A helical surface that mixes histidines with greasy side chains poses an awkward chemical problem. Each histidine ring can donate a hydrogen bond, accept one or lie against a nonpolar partner, while its hydrophobic neighbours mainly offer area to bury. The site here is such a surface, on cytochrome b-c1 complex subunit 6 from Rhabditida, and the binder is an antibody Fv. All structures and binding effects below are computed, not measured.

Target sequence: MSSHKEEPLEADVDQLTQYRERCADHVTEFKSILDECNDRVNSRSNTEETCHQEMADYVHHLDHCAMPKAFASLK

Starting binder: VH: EVQLVQSGAEVKKPGSSVKVSCKASGYTLSYMFMHWVRQAPGQSLEWIGYIYPAFDATDYNQKFKNRATLTVDNPTNTAYMELSSLRSEDTAFYYCVNTAGWPYYWGQGTLVTVSS VL: DIQLTQSPSTLSASVGDRVTITCRASESLYLFGENYLTWFQQKPGKAPKLLMYAASNLASGVPSRFSGSGSGTEFTLTISSLQPDDFATYYCQQDKTLSWSFGQGTKVEVK

Predicted starting complex, target first:
């Protein structure tokens, strides 16, 4: 399911997963906004609303935290 | 090596549309943000919008929301920016910019000239 | 929307000069322990080139005469001893939001 949408970068998957997990705790504000959106959308049937923008915002900040750590480890 | 190669310069008439391509090599576009930025000759940089292909997220500068369309063709690893209802004020260099956190990869730019 | 204002708009300098460019943001760019402020260098006819990220980190291949400082709403790019290759236009950019903003640019030109 997620493999075609979230293929890992060339970096070691365990390292990237570890950095992402550590970074998730740093971006809790955006995670909360995304969770609220998902709860709202999932509680409705037949809605046009998506949480794509909230997900993009979350990933954006997650990447700023995770990617410098991943690049540094590749040295 | 990551590279973004854009389509060639275009000369367009007012009222028409342009579709600029941006082909990535060295990685898959699905997991990175693709932004588009333009720069009129002698002027500052202006943000147009972004697309994140993995979950089909897009957003646009309000100025362009009704005229710009951003897409990605995953099989060819190519991003597209289409701008409709062209006017002379749209004459500019158009850049694709790929990011994931702090790395920024710029295409070489595509000059779109709009004149009668 | 977050506005960025650079100063000066144009700066005349000689090789060897210390050059300082300032970028002021309309709201704090500090979030999650980082400043979301980027510096680009652009020469005529070319795409912008990444110079500094997260306010103070040199991008790969950028000479150490470039340095960045500041936090929150005020940021500075410094060239300690200007070289011929440094005559260019410099832009600050914020990516605290996905709706990017750019400063108006600072052109560094030969005195």
């Amino acid at each position: 399911m997620s493999s075609h949408k979230e293929e890992p970068l060339e970096a070691d998957v365990d390292q990237l997963t570890q950095y992402r997990e550590r970074c998730a705790d740093h971006v809790t504000e955006f995670k909360s906004i995304l969770d609220e959106c998902n709860d709202r959308v999932n509680s409705r049937s037949n809605t046009e609303e998506t949480c794509h923008q909230e997900m993009a915002d979350y990933v954006h900040h997650l990447d700023h935290c995770a990617m410098p750590k991943a690049f540094a480890s590749l040295k | 090596e990551v590279q973004l190669v854009q389509s060639g310069a275009e000369v367009k008439k007012p009222g028409s549309s342009v579709k600029v391509s941006c082909k990535a090599s060295g990685y898959t576009l699905s997991y990175m943000f693709m932004h588009w930025v333009r720069q009129a000759p002698g002027q500052s940089l202006e943000w147009i919008g972004y697309i994140y292909p993995a979950f089909d997220a897009t957003d646009y500068n309000q100025k362009f929301k009704n005229r710009a369309t951003l897409t990605v063709d995953n099989p060819t690893n190519t991003a597209y920016m289409e701008l409709s209802s062209l006017r002379s004020e749209d004459t500019a260099f158009y850049y694709c910019v790929n990011t994931a956190g702090w790395p920024y990869y710029w295409g070489q730019g595509t000059l779109v000239t709009v004149s009668s | 929307d977050i506005q960025l204002t650079q100063s000066p708009s144009t700066l005349s300098a000689s090789v060897g000069d210390r050059v300082t460019i300032t970028c002021r943001a309309s709201e704090s760019l500090y979030l999650f322990g980082e400043n979301y402020l980027t510096w680009f260098q652009q020469k005529p006819g070319k795409a912008p080139k990444l110079l500094m990220y997260a306010a103070s980190n040199l991008a790969s291949g950028v000479p150490s005469r470039f340095s960045g400082s500041g936090s929150g709403t005020e940021f500075t790019l410094t060239i300690s001893s200007l070289q011929p290759d440094d005559f260019a236009t410099y832009y600050c950019q914020q990516d605290k939001t996905l709706s990017w903003s750019f400063g108006q640019g600072t052109k560094v030109e030969v005195k």

Numbering is sequential along each chain, with no antibody scheme applied. Binder residues carry HC or LC for the heavy or light chain, and unlabelled residues belong to the target. Each mutant is built on the current lead and compared with it, beginning with the starting binder.

HC A57, in CDR-H2, rests against target H52. How does predicted affinity change with HC A57V? It holds steady, and the swap is not kept. Valine reaches Q53 as well as H52, and HC Y31 gains a backbone hydrogen bond to R20, but HC Y50 leaves A56 and LC F32 leaves H26. The gains and losses may simply cancel.

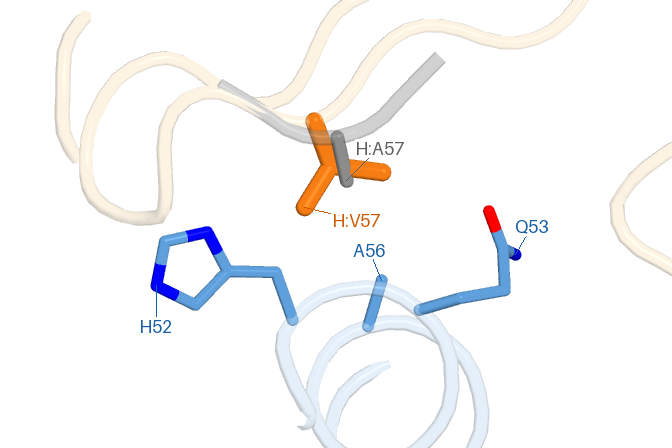
HC A57V beside target H52, Q53 and A56, with the old side chain gray, the new one orange and target residues blue. These views use one predicted model apiece and draw its polar contacts as dashes; some don't hold up in repeat predictions, and the text doesn't count them.

HC W102, in CDR-H3, lies against H64 and P68 and hydrogen-bonds to the H64 backbone. Is HC W102F likely to strengthen binding? No, it is probably neutral, and the lead stands. Phenylalanine lacks the indole NH and retains only the P68 contact. That this costs so little suggests the H64 bond contributes less than the ring's fit against proline.

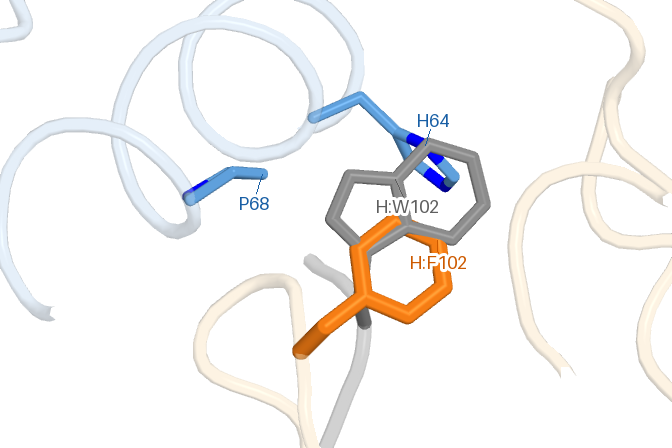
HC W102F with target H64 and P68.

Does HC A57M, which lengthens the small side chain touching H52, strengthen the modelled hold on the target? No, predicted binding stays roughly where it was, so alanine remains. Methionine spans H52 and A56, and the binder shifts, gaining contacts with R20, M67 and F71 while HC F55 loses its bond to H52 and its contact with V59. Extra bulk here seems to rearrange the interface without improving it.

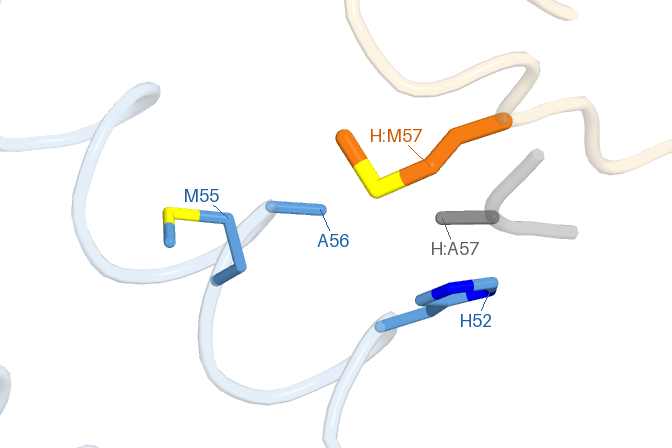
HC A57M with target H52, M55 and A56.

LC L98, in CDR-L3, sits against A56 and H60. Does LC L98S weaken predicted binding? No, binding looks unaffected, and the lead is unchanged. Serine only grazes A56, D57 and H60, but in a shifted pose LC T97 makes a backbone hydrogen bond to H60, which may repay the lost hydrophobic contact.

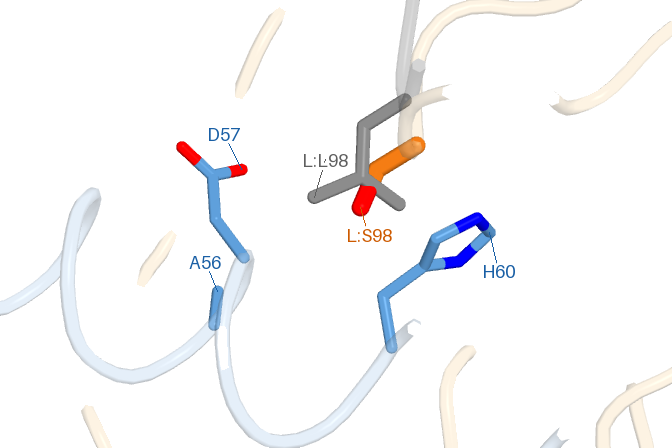
LC L98S with target A56, D57 and H60.

HC D56 just brushes H52. LC Y36 hydrogen-bonds to H61 and lies against H61 and H64, while LC D95 touches H60, bonds to it through the backbone and also bonds to H64. If HC D56E + LC Y36R + LC D95N were made, would you predict a stronger or weaker binder? Weaker, and it is dropped. No reliable pose emerges, so new contacts cannot be read. Removing an aromatic ring and an acid from beside the histidines is a plausible cause, but no single swap can be blamed.

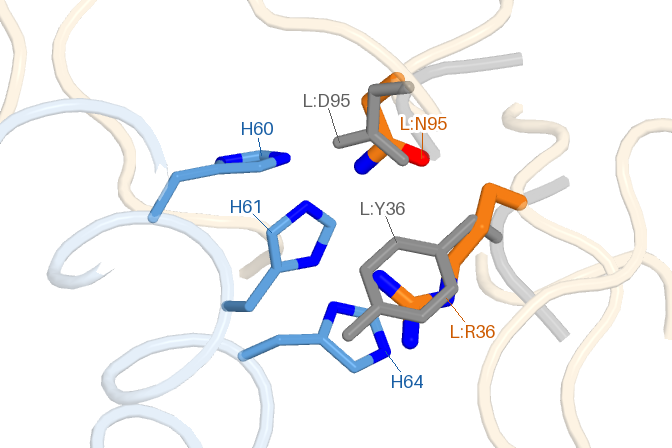
LC Y36R + LC D95N with target H60, H61 and H64.

What happens to predicted affinity when HC D56S alone replaces the aspartate that skims H52? It stays about level, and the swap is set aside. Serine is just as marginal a contact. HC F55 trades V59 for H52, and HC P103 picks up M67. The negative charge at this peripheral position appears dispensable.

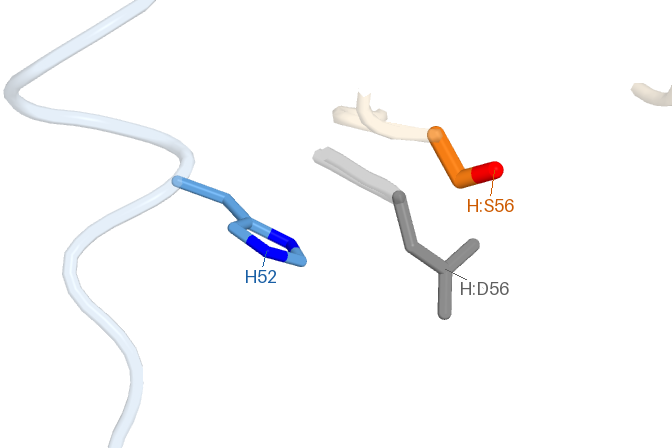
HC D56S with target H52.

HC F55, in CDR-H2, covers M55, A56 and V59 and makes a backbone hydrogen bond to H52. Is HC F55N likely to strengthen binding? Yes, likely, and this mutant becomes the current lead. Asparagine keeps that bond, adds another to the H52 backbone and nestles against H52. As the pose adjusts, HC Y52 takes over A56 from HC Y50, and HC A100 meets M67. A compact amide may both satisfy the target backbone and let neighbouring residues settle better than the ring allows.

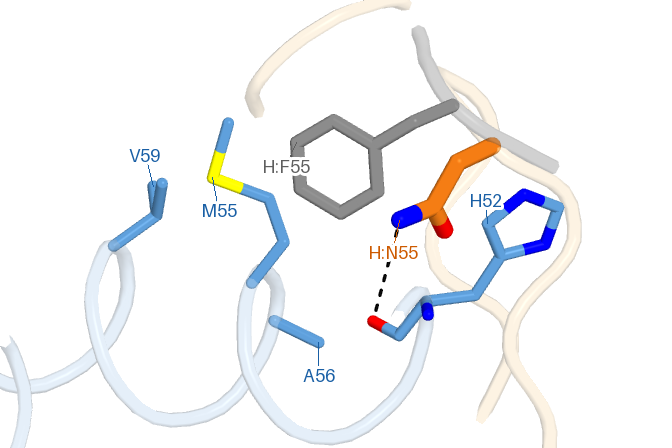
HC F55N with target H52, M55, A56 and V59.

HC N55 now touches H52 and holds it with hydrogen bonds. Does HC N55S tighten the predicted grip? No, modelled binding gets weaker, and asparagine stays. Serine preserves both bonds but leans on M55 instead of H52. The bonds alone therefore seem insufficient, and asparagine's fit against H52 probably matters too.

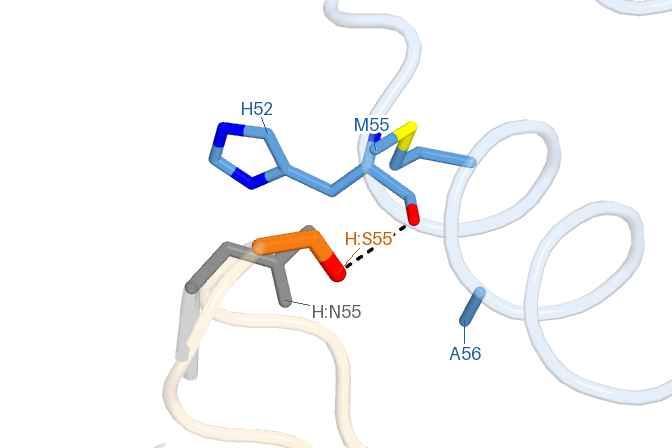
HC N55S with target H52, M55 and A56, the old binder laid onto the new pose.

HC Y27 has no consistent target contact, HC G101 grazes H64, and LC E34 both touches and hydrogen-bonds to H64. Does HC Y27D + HC G101Y + LC E34S weaken predicted binding? No, it looks much the same, and the lead is retained. The new tyrosine spreads over D63, H64, M67 and P68, while the aspartate and serine find no steady partner. The pose moves, costing HC W102 its P68 contact and LC K96 its backbone bond to H61. Added burial may offset lost bonds, though the swaps cannot be separated.

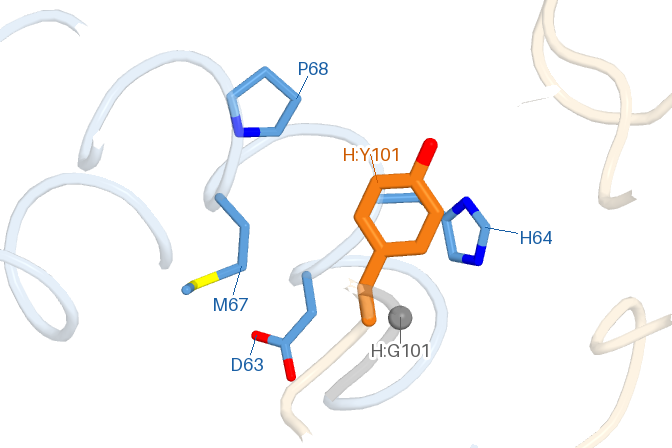
HC G101Y with target D63, H64, M67 and P68.

HC N55 bonds to H52, LC E34 to H64, and LC D95 to both H60 and H64. Would you expect HC N55K + LC E34M + LC D95V to give a stronger or weaker binder? Much weaker by prediction, and it is discarded. The complex has no dependable pose. Stripping both acids from H64 while disturbing the H52 contact could explain this, but each swap's share is unknown.

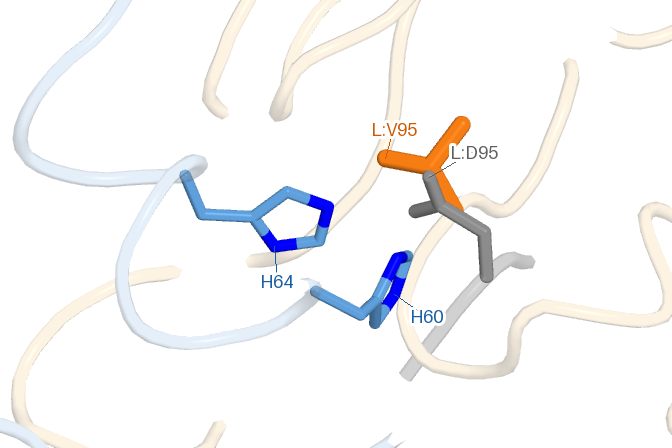
LC D95V with target H60 and H64.

LC F32, in CDR-L1, lies across H26, V27, F30 and H61. Which way does predicted affinity move with LC F32N? It rises, making this mutant the current lead. Asparagine gives up the broad ring contact for a hydrogen bond to H61, and neighbouring LC L31 settles against F30. A directed bond to histidine seems worth more here than aromatic coverage, especially with leucine tending the hydrophobic surface.

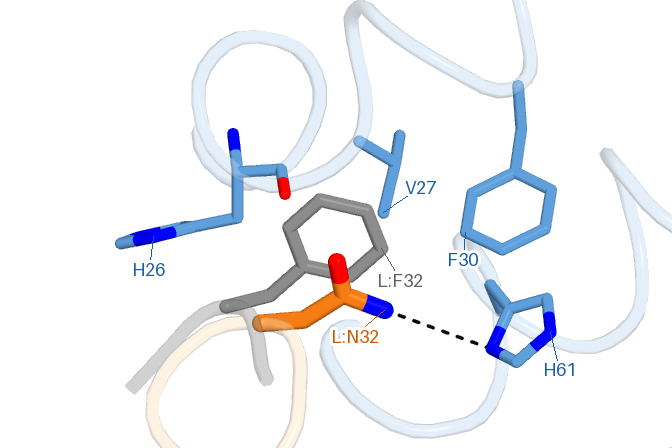
LC F32N with target H26, V27, F30 and H61.

LC Y36 hydrogen-bonds to H61 and rests on H61 and H64. Is LC Y36M likely to improve binding? No, it probably weakens it, so tyrosine stays. Methionine touches both histidines but has no hydroxyl to bond with H61. LC Y53 also loses P68, and new heavy-chain contacts with D63 and F71 do not compensate. Nonpolar contact alone appears inadequate at this position.

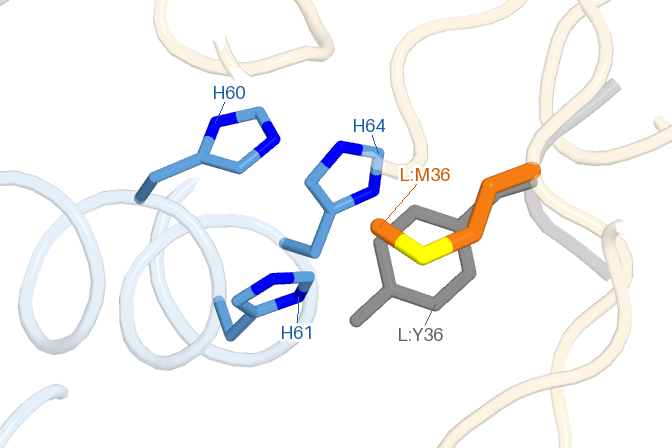
LC Y36M with target H60, H61 and H64.

In the current lead, HC Y50 hydrogen-bonds to Q53. Does HC Y50L strengthen the computed interaction? No, predicted binding gets weaker, and the swap is rejected. Leucine makes no lasting target contact, presumably because it has neither the reach nor the polar tip to engage the glutamine amide.

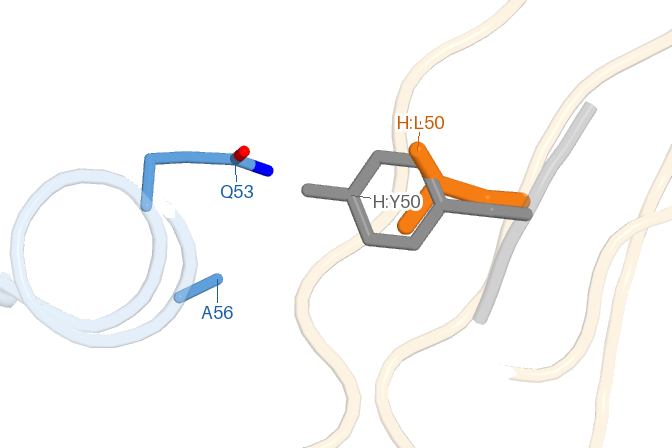
HC Y50L with target Q53 and A56.

HC Y27 now touches L9, HC Y52 covers A56 and V59, and HC W102 lies against M67, P68 and F71. Does HC Y27H + HC Y52V + HC W102F weaken predicted binding? Yes, it does, and the lead is unchanged. Histidine has no steady contact, valine scarcely reaches A56, and phenylalanine keeps P68 and F71. The pose shifts and HC N55 loses both bonds to H52, although HC P103 gains F71 and LC N32 bonds to the H26 backbone. HC Y52V is a suspect, since HC W102F was neutral on the starting binder, but it is not isolated.

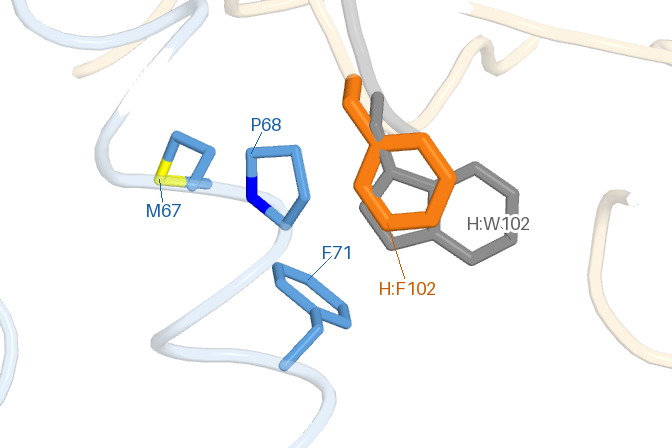
HC W102F with target M67, P68 and F71.

HC G101 brushes H64, HC Y105 brushes P8, and LC L31 sits against F30. If HC G101K + HC Y105E + LC L31S were made, would the predicted binder be stronger or weaker? Weaker, so none is kept. Lysine only grazes F71, glutamate finds no regular partner, and serine skims E29 and F30. The shifted binder gains contacts with R20, A56 and D63 but gives up others with H60, M67 and P68. Uncovering F30 and adding charge near a hydrophobic patch could each contribute.

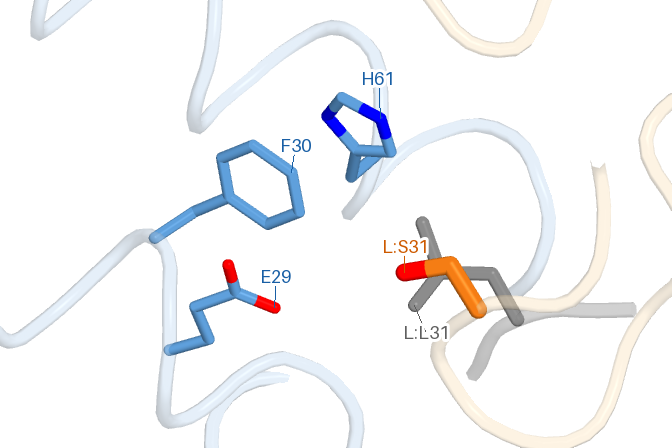
LC L31S with target E29, F30 and H61.

HC N55 still lies against H52 and bonds to its backbone. What is the predicted effect on affinity of HC N55F, which restores the starting residue? Affinity is predicted to fall sharply, and asparagine stays. The ring returns to M55 and V59 and keeps its own backbone bond, but the bond to the H52 backbone disappears. With the pose displaced, HC Y52 cedes A56 to HC Y50, and LC Y53 loses P68. The amide's advantage thus persists alongside LC N32 and may include seating the whole binder.

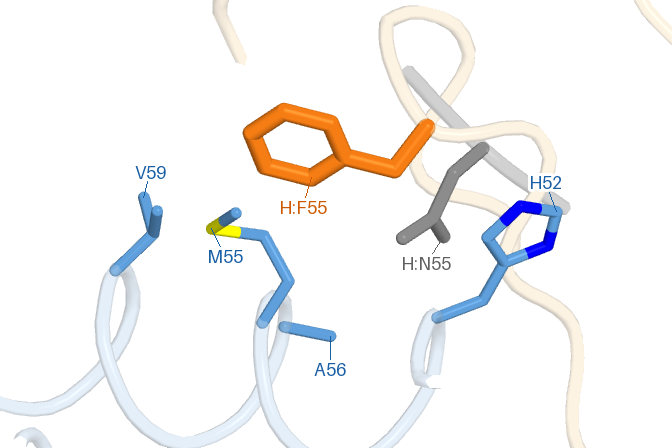
HC N55F with target H52, M55, A56 and V59.

HC Y27 touches L9, HC A57 touches H52 and Q53, and HC W102 meets M67, P68 and F71. Is HC Y27H + HC A57V + HC W102F likely to strengthen binding? Yes, likely, and it becomes the current lead. Histidine has no steady contact, valine keeps H52 and Q53, phenylalanine keeps P68 and F71, and HC P103 gains F71. These small changes do not clearly explain the gain, and two of the swaps were neutral singly on the starting binder. The weaker mutant sharing HC Y27H + HC W102F had HC Y52V in place of HC A57V, which hints that the HC Y52 ring is worth keeping.

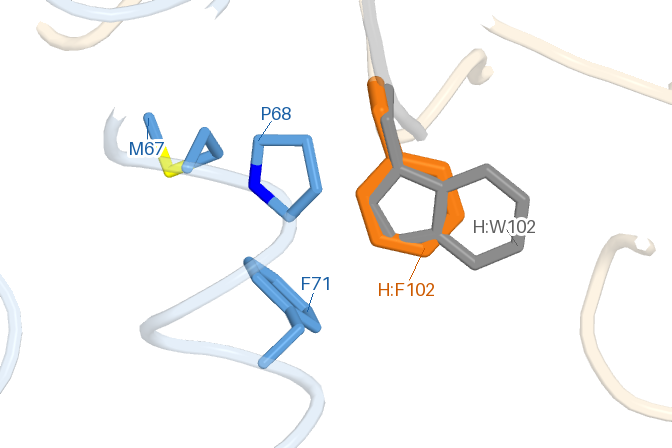
HC W102F with target M67, P68 and F71.

The best design overall carries HC Y27H + HC F55N + HC A57V + HC W102F + LC F32N. It is predicted to bind far better than the starting binder, with a confidently modelled interface.

Final binder: VH: EVQLVQSGAEVKKPGSSVKVSCKASGHTLSYMFMHWVRQAPGQSLEWIGYIYPANDVTDYNQKFKNRATLTVDNPTNTAYMELSSLRSEDTAFYYCVNTAGFPYYWGQGTLVTVSS VL: DIQLTQSPSTLSASVGDRVTITCRASESLYLNGENYLTWFQQKPGKAPKLLMYAASNLASGVPSRFSGSGSGTEFTLTISSLQPDDFATYYCQQDKTLSWSFGQGTKVEVK

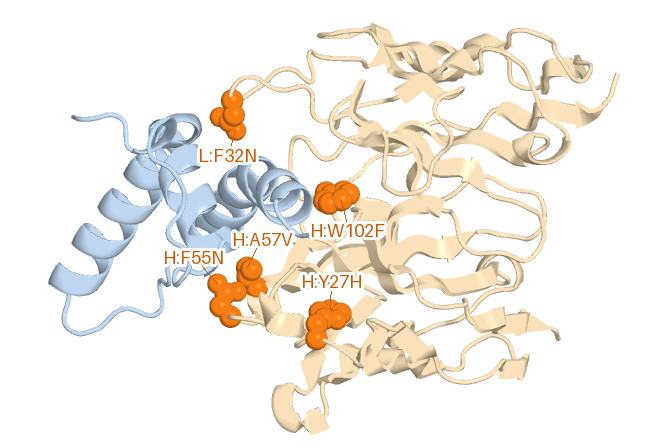
The whole final complex, with the target pale blue, the binder pale orange and side chains that differ from the start as orange spheres.

On this target, the predictions favor hydrogen-bonding partners for the histidines. H52 suits asparagine at HC 55, while H61 suits asparagine at LC 32 and tyrosine at LC 36. LC D95 and LC E34 hold the H60 and H64 region in the model, though neither is tested alone. Nearby, Q53 favors the long polar reach of HC Y50.

Around these bonds, the favored design covers hydrophobic patches with rings or aliphatic groups: HC F33 and HC Y52 on A56 and V59, HC F102 and HC P103 at P68 and F71, and LC L31 on F30. HC 56, HC 57 and LC 98 tolerate the single swaps tried. The predictions argue against phenylalanine at HC 55 or LC 32, serine at HC 55, replacing the bonding tyrosines with nonpolar side chains, and removing several histidine partners at once.